# Mutating a minibinder against a Streptomyces RICIN domain-containing protein

The target is a RICIN domain-containing protein from an unclassified Streptomyces.

Target sequence: MNARRAALHGVAAMSLLTATTLLQAGPSHALGQPSQTIQNRGNQLCMDLKSYDEHTAVTMYRCTDNASAKWRWQADGSIQNVGGDLCMDVRRYAEFTPVTTYRCNDRDSSKWDLLADGTIHNRGVNMCMDLTSYDEHTPVTLARCTTHDSAKWSRG

Starting binder: NDDDEDRRNARLIQALIDEFSVLANAAIDGGDERALQATLRAFRERVNAMPGGRVAWVQEVADYFIAYFRHQFAIARERRRQQQQQ

Modelled complex:
């Protein structure tokens, strides 16, 4: 318990520079840039793509390890699909617009913030990702931000 | 141009969504399914009558509005049923 972890890591690494963070660090950046599911708190399903074509709706499906259900949250606010390399976007700033894929770009319509309350906000319009039903294959859509479980998400 | 029309249509349907969301939430809070159904029918009629109301994506947004409030009504009804169970 005592020595296993911290002491050895810290000290050896001085030479270091090397090492530092190896510890704990195996820099997640270099090695394991995380790819994550995005799970709805209301129905426990995960965001998925049925195809890797542009303008494909992000739809709910059972949570799997498939690349179609895995997403990278990029520093610029984009959310990029692992399987298809496209980014989540909205084509219009009206409520109930489906979230669809598009080539990753600099427009605010494709930039998102996950907040501490579990909501995912679009930077181009102050609306949140939500669901209109809990059924499988339901598209993720924009909605005004609420406290409903259907508007709350967890990364996994 | 088409981008200007889409922005106009987004503003117009958002205004209808704002108006009819108030009515739909009131029907849900009251447990009044007939009032909800009347609200959703009236919403569709107003969407069909707006400039750009027949554009495919506008109709798709209207479909999702209707699905959303039916879903929220069902959730609210189930919560009331559970609260009545001692």
């Amino acid at each position: 318990m005592n020595a296993r972890r911290a002491a050895l890591h810290g000290v050896a690494a001085m030479s270091l520079l090397t090492a530092t963070t190896l510890l704990q660090a195996g820099p997640s950046h270099a090695l394991g840039q995380p790819s994550q599911t995005i799970q709805n708190r209301g129905n426990q399903l995960c965001m998925d793509l049925k195809s890797y074509d542009e303008h494909t709706a992000v739809t709910m499906y059972r949570c799997t390890d498939n690349a179609s259900a895995k997403w990278r949250w990029q520093a610029d606010g984009s959310i990029q699909n692992v399987g298809g390399d496209l980014c989540m976007d909205v084509r219009r700033y009206a409520e109930f617009t489906p979230v669809t894929t598009y080539r990753c770009n600099d427009r605010d319509s494709s930039k998102w913030d996950l907040l501490a309350d579990g909501t995912i906000h679009n930077r181009g319009v102050n609306m949140c990702m939500d669901l209109t039903s809990y059924d499988e294959h339901t598209p993720v859509t924009l909605a005004r931000c609420t406290t409903h479980d259907s508007a709350k998400w967890s990364r996994g | 141009n088409d981008d200007d029309e889409d922005r106009r249509n987004a503003r117009l349907i958002q205004a209808l969504i704002d108006e009819f969301s108030v009515l739909a939430n009131a029907a849900i809070d009251g447990g009044d399914e007939r009032a909800l159904q009347a609200t959703l029918r009236a919403f569709r009629e107003r969407v069909n009558a707006m400039p750009g109301g027949r554009v495919a994506w506008v109709q798709e947004v209207a479909d999702y509005f209707i699905a959303y409030f039916r879903h929220q009504f069902a959730i609210a009804r189930e919560r009331r049923r559970q609260q009545q169970q001692q």

Every structure here is predicted, and every verdict on binding comes from those predictions rather than from measurement.

## Step 1: Q to R at position 72

In the starting design, which is the initial reference, Q72 sits on helix 3 and rests against the target's H148. Mutating it to R is computed to be favorable.

R72 keeps that contact and adds a hydrogen bond to H148. The longer side chain, with several donors at its tip, probably reaches the ring at a better angle. This design becomes the reference.

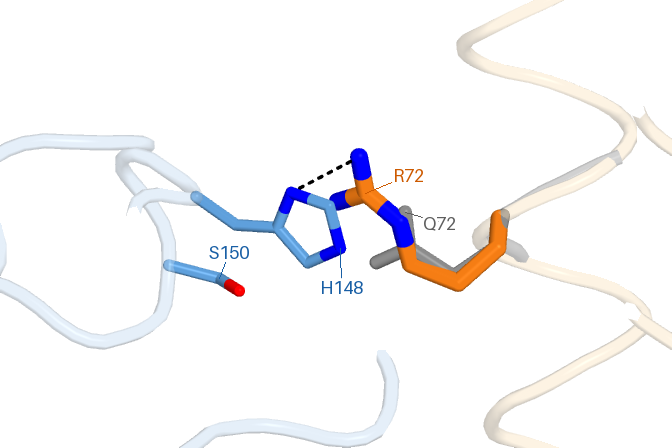
Q to R at binder position 72 beside target H148 and S150, with the old side chain in gray, the new one in orange and target residues in blue. Each close-up shows one of several predicted models, with close polar atoms joined by dashes; some don't hold up in repeat predictions, and the text doesn't count them.

## Step 2: H to M at position 71

The neighboring binder residue, H71, lies along the target loop at T132, S133 and Y134. With M in its place, the computed result is neutral.

M71 still touches T132 and S133 but lets go of Y134. This suggests that neither the histidine ring nor its contact with Y134 is essential. The reference keeps H71.

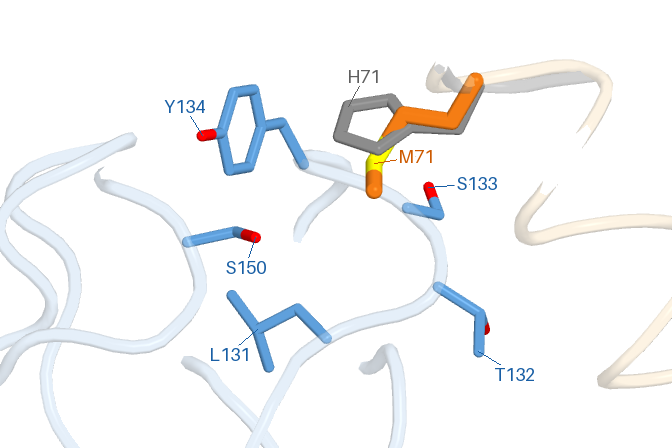
H to M at position 71, with target L131, T132, S133, Y134 and S150.

## Step 3: I to L at position 75

Further along helix 3, I75 only grazes the target's Y134. The mutation to L is computed to make no real difference.

L75 sits more fully against the tyrosine, but trading one hydrophobic isomer for another apparently changes too little to matter. I75 stays.

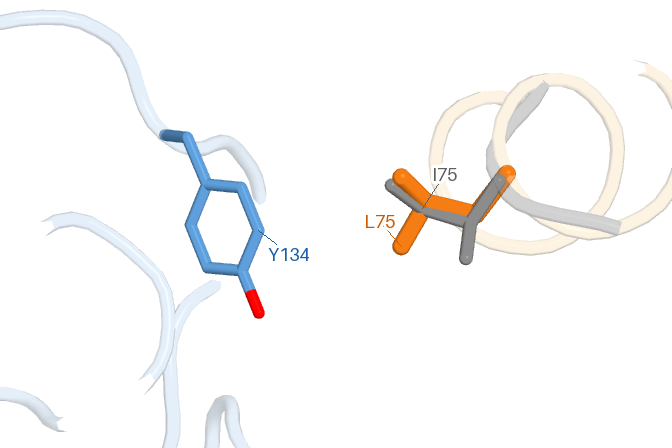
I to L at position 75, next to target Y134.

## Step 4: A to E at position 10

On the binder's helix 1, the small A10 makes marginal contact with target A94. Replacing it with E comes out neutral in the computation.

E10 reaches target Y93 and A94 and hydrogen-bonds to the Y93 backbone. Meanwhile, binder D6 loses its salt bridge to target R92, and binder Q14 no longer nestles against target E95. The gains and losses may cancel, and the reference is unchanged.

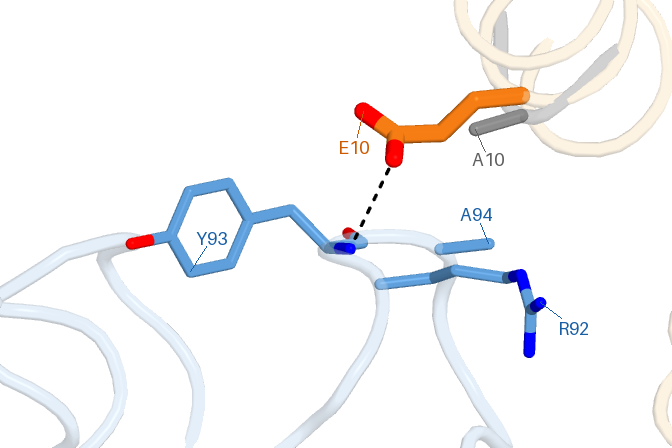
A to E at position 10, with target R92, Y93 and A94.

## Step 5: F to Y at position 65

F65 on helix 3 leans against the target's F96, and Y adds only a hydroxyl to its ring. That addition is computed to be unfavorable.

Y65 still touches F96, so the contacts alone do not explain the result. One possibility is that the hydroxyl gives up water in a hydrophobic spot without gaining a partner on the target. F65 is retained.

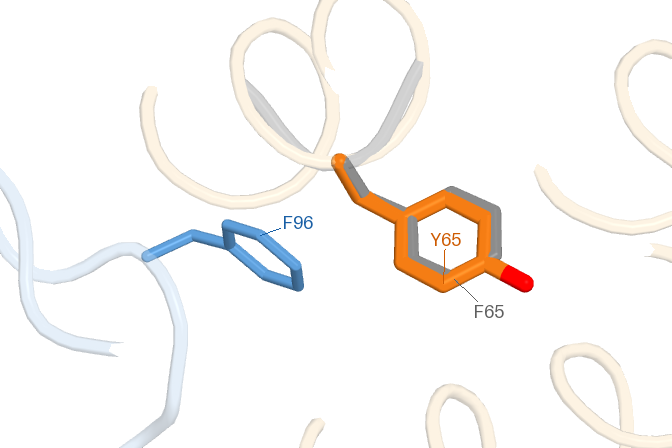
F to Y at position 65, beside target F96.

## Step 6: E to K at position 60 and H to E at position 71

Both mutations are on helix 3, where E60 touches target P98 and H71 meets target T132, S133 and Y134. Together they are computed to be strongly unfavorable.

K60 has no consistent contact with the target, E71 holds on to S133 alone, and binder Y64 comes away from target T132. The thinner packing along the helix is a likely cause, although this step cannot divide the blame between the mutations. Both are discarded.

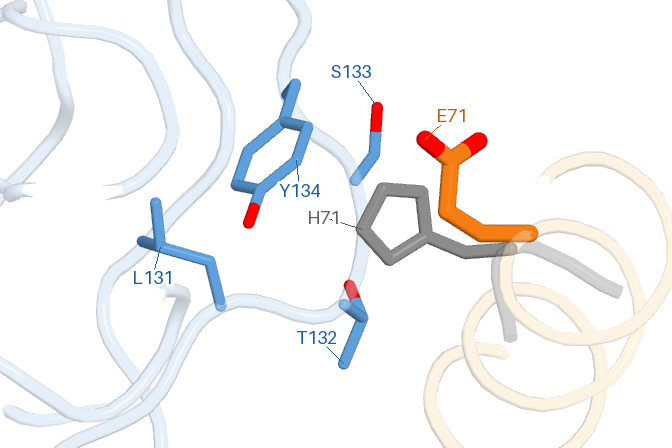
H to E at position 71, with target L131, T132, S133 and Y134.

## Step 7: A to E at position 10 and Y to N at position 64

A10 on helix 1 just brushes target A94, while Y64 on helix 3 spreads across target F96, P98, T132, P139 and T141. This pair of mutations is computed to be favorable.

N64 gives up the prolines, stays in touch with F96, T132 and T141, and forms a hydrogen bond to the F96 backbone. E10 again lies against target Y93 and A94 and bonds to the Y93 backbone, while binder Q14 loses its packing with target E95.

Since E10 alone is neutral in step 4, the gain probably comes from N64 or from the combination. A short amide that satisfies a backbone group may be worth more here than a broad ring. Both mutations join R72 in the new reference.

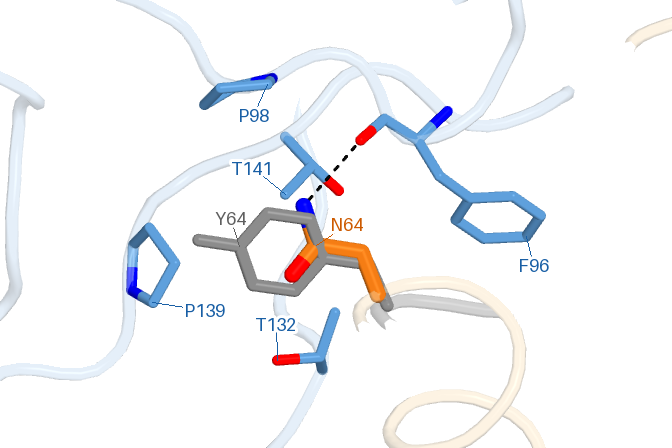
Y to N at position 64, among target F96, P98, T132, P139 and T141.

## Step 8: S to R at position 21

S21 on helix 1 scarcely reaches the target's R144. An R here is computed to be neither favorable nor unfavorable.

R21 forms a salt bridge with target E95, but it also lies against R144, bringing positive charges together. Attraction and repulsion plausibly offset each other on this mixed patch. The reference keeps S21.

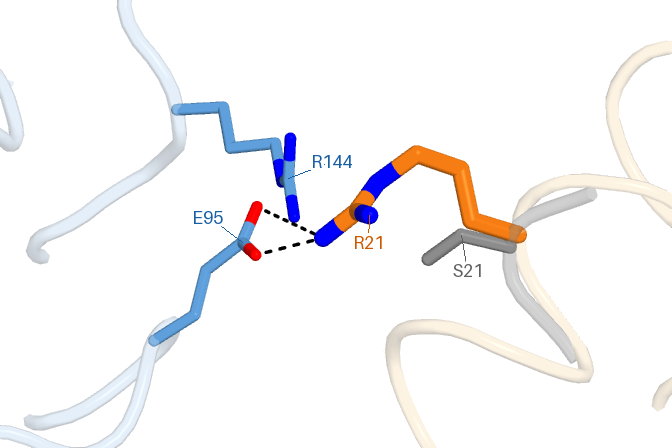
S to R at position 21, with target E95 and R144.

## Step 9: E to R at position 60

Binder E60, which contacts target P98, is now mutated on its own. The computed effect is strongly unfavorable.

Like K60 in step 6, R60 finds no stable hold on the target. Losing the P98 contact may be part of the cost, and reversing the charge near the target's R92 may add to it. The result also suggests that K60 could account for much of the earlier drop. E60 remains.

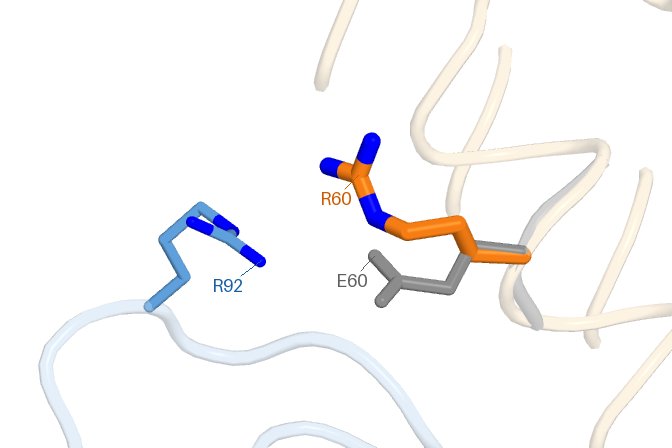
E to R at position 60 with target R92, showing the old binder overlaid on the new pose.

## Step 10: V to R at position 61 and I to L at position 75

In the current reference, these helix 3 residues both meet aromatic rings on the target, V61 at F96 and I75 at Y134. The double mutation is computed to be highly unfavorable.

R61 stretches over target A94, E95 and F96 and hydrogen-bonds to the E95 backbone. L75 stays on Y134, and binder A67 gains contact with target T132. However, binder E10 loses its entire grip on target Y93 and A94.

L75 is neutral on an earlier reference, so suspicion falls on R61, which may crowd the loop and push helix 1 away. Neither mutation is kept.

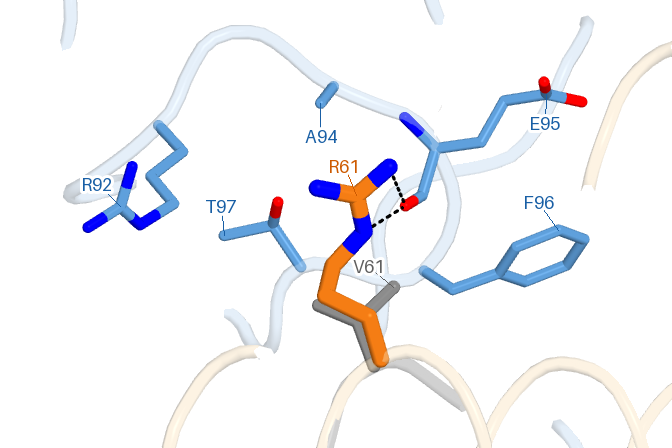
V to R at position 61, with target R92, A94, E95, F96 and T97.

## Step 11: I to S at position 13 and I to K at position 17

On helix 1, I13 skims target A94 and I17 lies against target E95 and F96. Making both polar is computed to be unfavorable.

S13 has no lasting target contact. K17 still touches F96 and trades its packing with E95 for a hydrogen bond to that residue's backbone. Binder E10 again detaches from target Y93 and A94. The isoleucines may help seat helix 1 against this loop, though their roles cannot be separated here. Both stay in the reference.

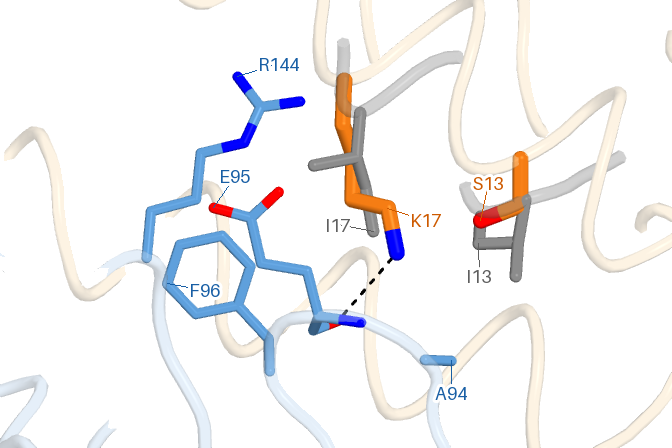
I to K at position 17 and I to S at position 13, with target A94, E95, F96 and R144.

## Step 12: Y to Q at position 68

The ring of Y68 on helix 3 covers target F96 and T132. Its replacement by Q is computed to be unfavorable by a wide margin.

Q68 touches the same residues and adds a hydrogen bond to the backbone of target L131, while binder R72 gains a salt bridge to target D130. These contacts do not account for the drop. A likely explanation is that a slim, flexible amide cannot bury the surface that an aromatic ring does. Y68 is kept.

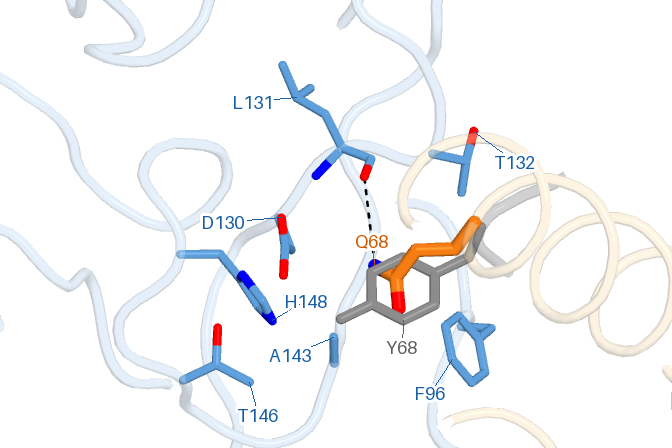
Y to Q at position 68, with target F96, D130, L131, T132, A143, T146 and H148.

## Step 13: N to E at position 64

Binder N64 hydrogen-bonds to the backbone of target F96 and sits against F96, T132 and T141. The computation finds E unfavorable here.

E64 stays against F96 and T141, but its hydrogen bond goes to T132. It is longer than N and lacks an amide donor, and either difference could explain why the backbone bond disappears. Partly burying a charge may cost something too. The reference retains N64.

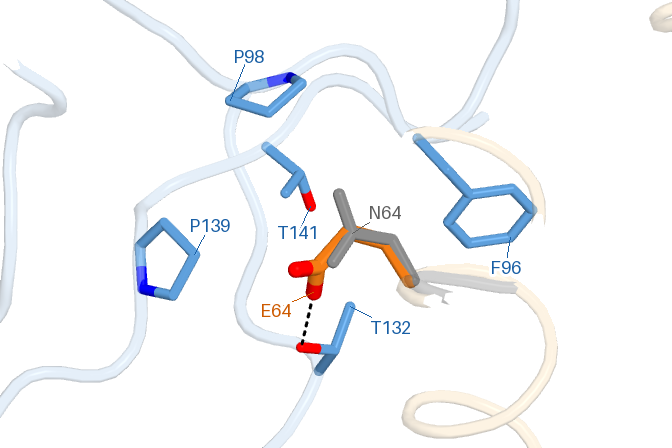
N to E at position 64, with target F96, P98, T132, P139 and T141.

## Step 14: V to I at position 61

Binder V61, in contact with target F96, grows by one carbon. This mutation is computed to be neutral.

I61 keeps F96 and also reaches target T97. Taken with step 10, this suggests that the site has room for a slightly larger hydrophobic group, though perhaps not for a long charged one. V61 stays.

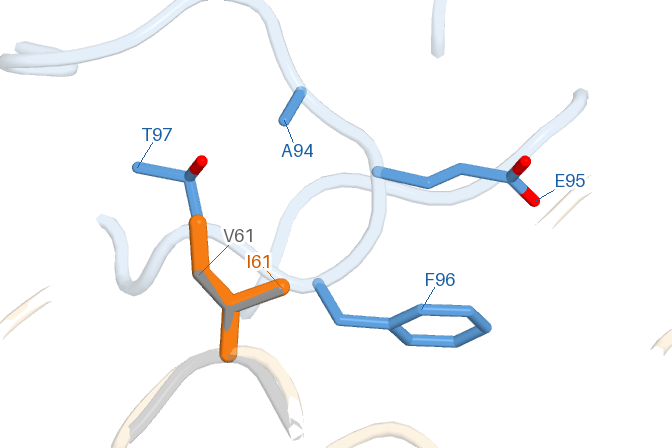
V to I at position 61, beside target A94, E95, F96 and T97.

## Step 15: A to L at position 67

A67 on helix 3 has only a glancing contact with target T132. Putting L there leaves the computed outcome about the same.

L67 makes fuller contact with T132. It may be too exposed for the added hydrophobic surface to pay off, and it is not carried forward.

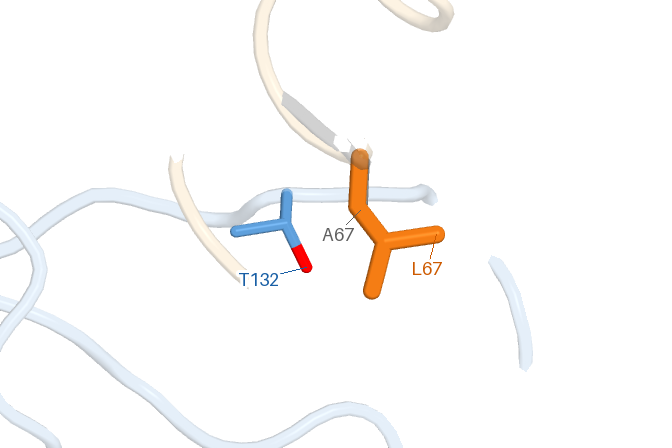
A to L at position 67, next to target T132.

## Step 16: N to Q at position 64

This mutation lengthens binder N64 by one methylene, moving the amide that bonds to the target's F96 backbone near T132 and T141. It is computed to be unfavorable.

Q64 preserves the packing with F96, T132 and T141, but like E64 it hydrogen-bonds to T132 instead. Because Q is uncharged, charge cannot explain both results. Reach is the likelier common factor: of Y, N, E and Q, only N makes the backbone bond. N64 is kept.

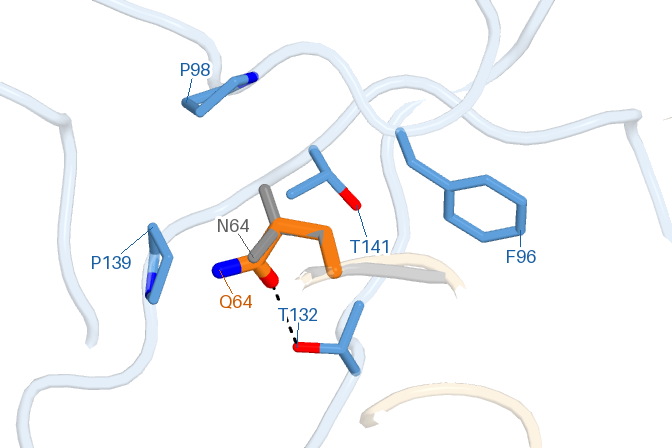
N to Q at position 64, among target F96, P98, T132, P139 and T141.

## Step 17: F to Y at position 69 and H to R at position 71

On helix 3, F69 touches target F96, and H71 runs along target T132, S133 and Y134. The combined change is computed to be unfavorable.

Y69 almost loses F96. R71 hydrogen-bonds to target S150 and to the backbones of L131 and T132, but keeps its packing only with S133. Binder E10 also picks up target R92. The new bonds may not repay the lost packing, though either mutation could be responsible. Neither is adopted.

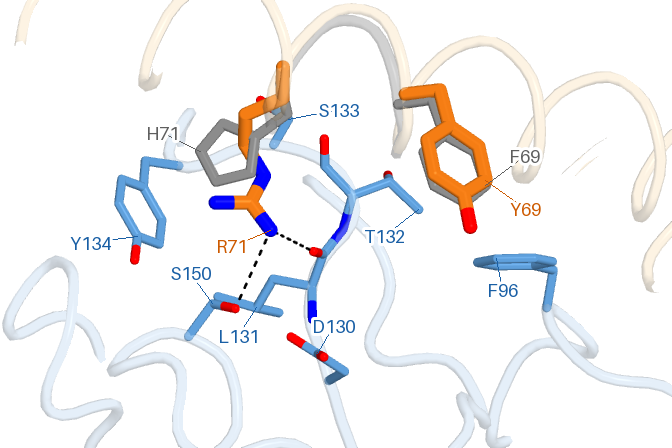
H to R at position 71 and F to Y at position 69, with target F96, D130, L131, T132, S133, Y134 and S150.

## The best design and what this target wants

The best design is the reference from step 7, which carries A to E at position 10, Y to N at position 64 and Q to R at position 72. It is computed to be far more favorable than the start, and its interface is predicted with confidence.

Final binder: NDDDEDRRNERLIQALIDEFSVLANAAIDGGDERALQATLRAFRERVNAMPGGRVAWVQEVADNFIAYFRHRFAIARERRRQQQQQ

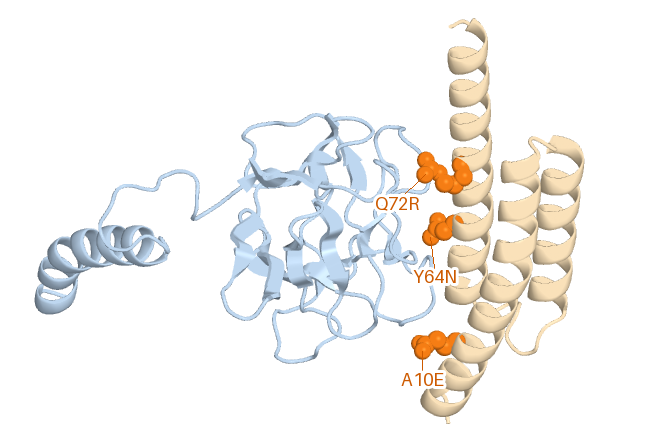
The whole final complex, with the target in pale blue, the binder in pale orange and the side chains that differ from the start as orange spheres.

The predictions favor a binder that surrounds target F96 with hydrophobic side chains, here I17, V61, F65, Y68 and F69. Within that cluster, they strongly prefer the aromatic Y over Q at position 68, prefer F over Y at 65, and accept V or I at 61.

Around this core, they favor a short amide at binder position 64 to bond to the F96 backbone, R at 72 to bond to target H148, and E at 60 against target P98. Helix 1 adds salt bridges from D6 to target R92 and from D18 to target R144, whose value is not tested separately. The single mutations at binder positions 10, 21, 67, 71 and 75 change little.

The predictions argue against a positive charge at position 60, a longer polar residue at 64, and added polarity in the cluster around F96. They also caution against judging a mutation by its new hydrogen bonds, since several designs gain them and still fare worse, probably because they give up a closer fit.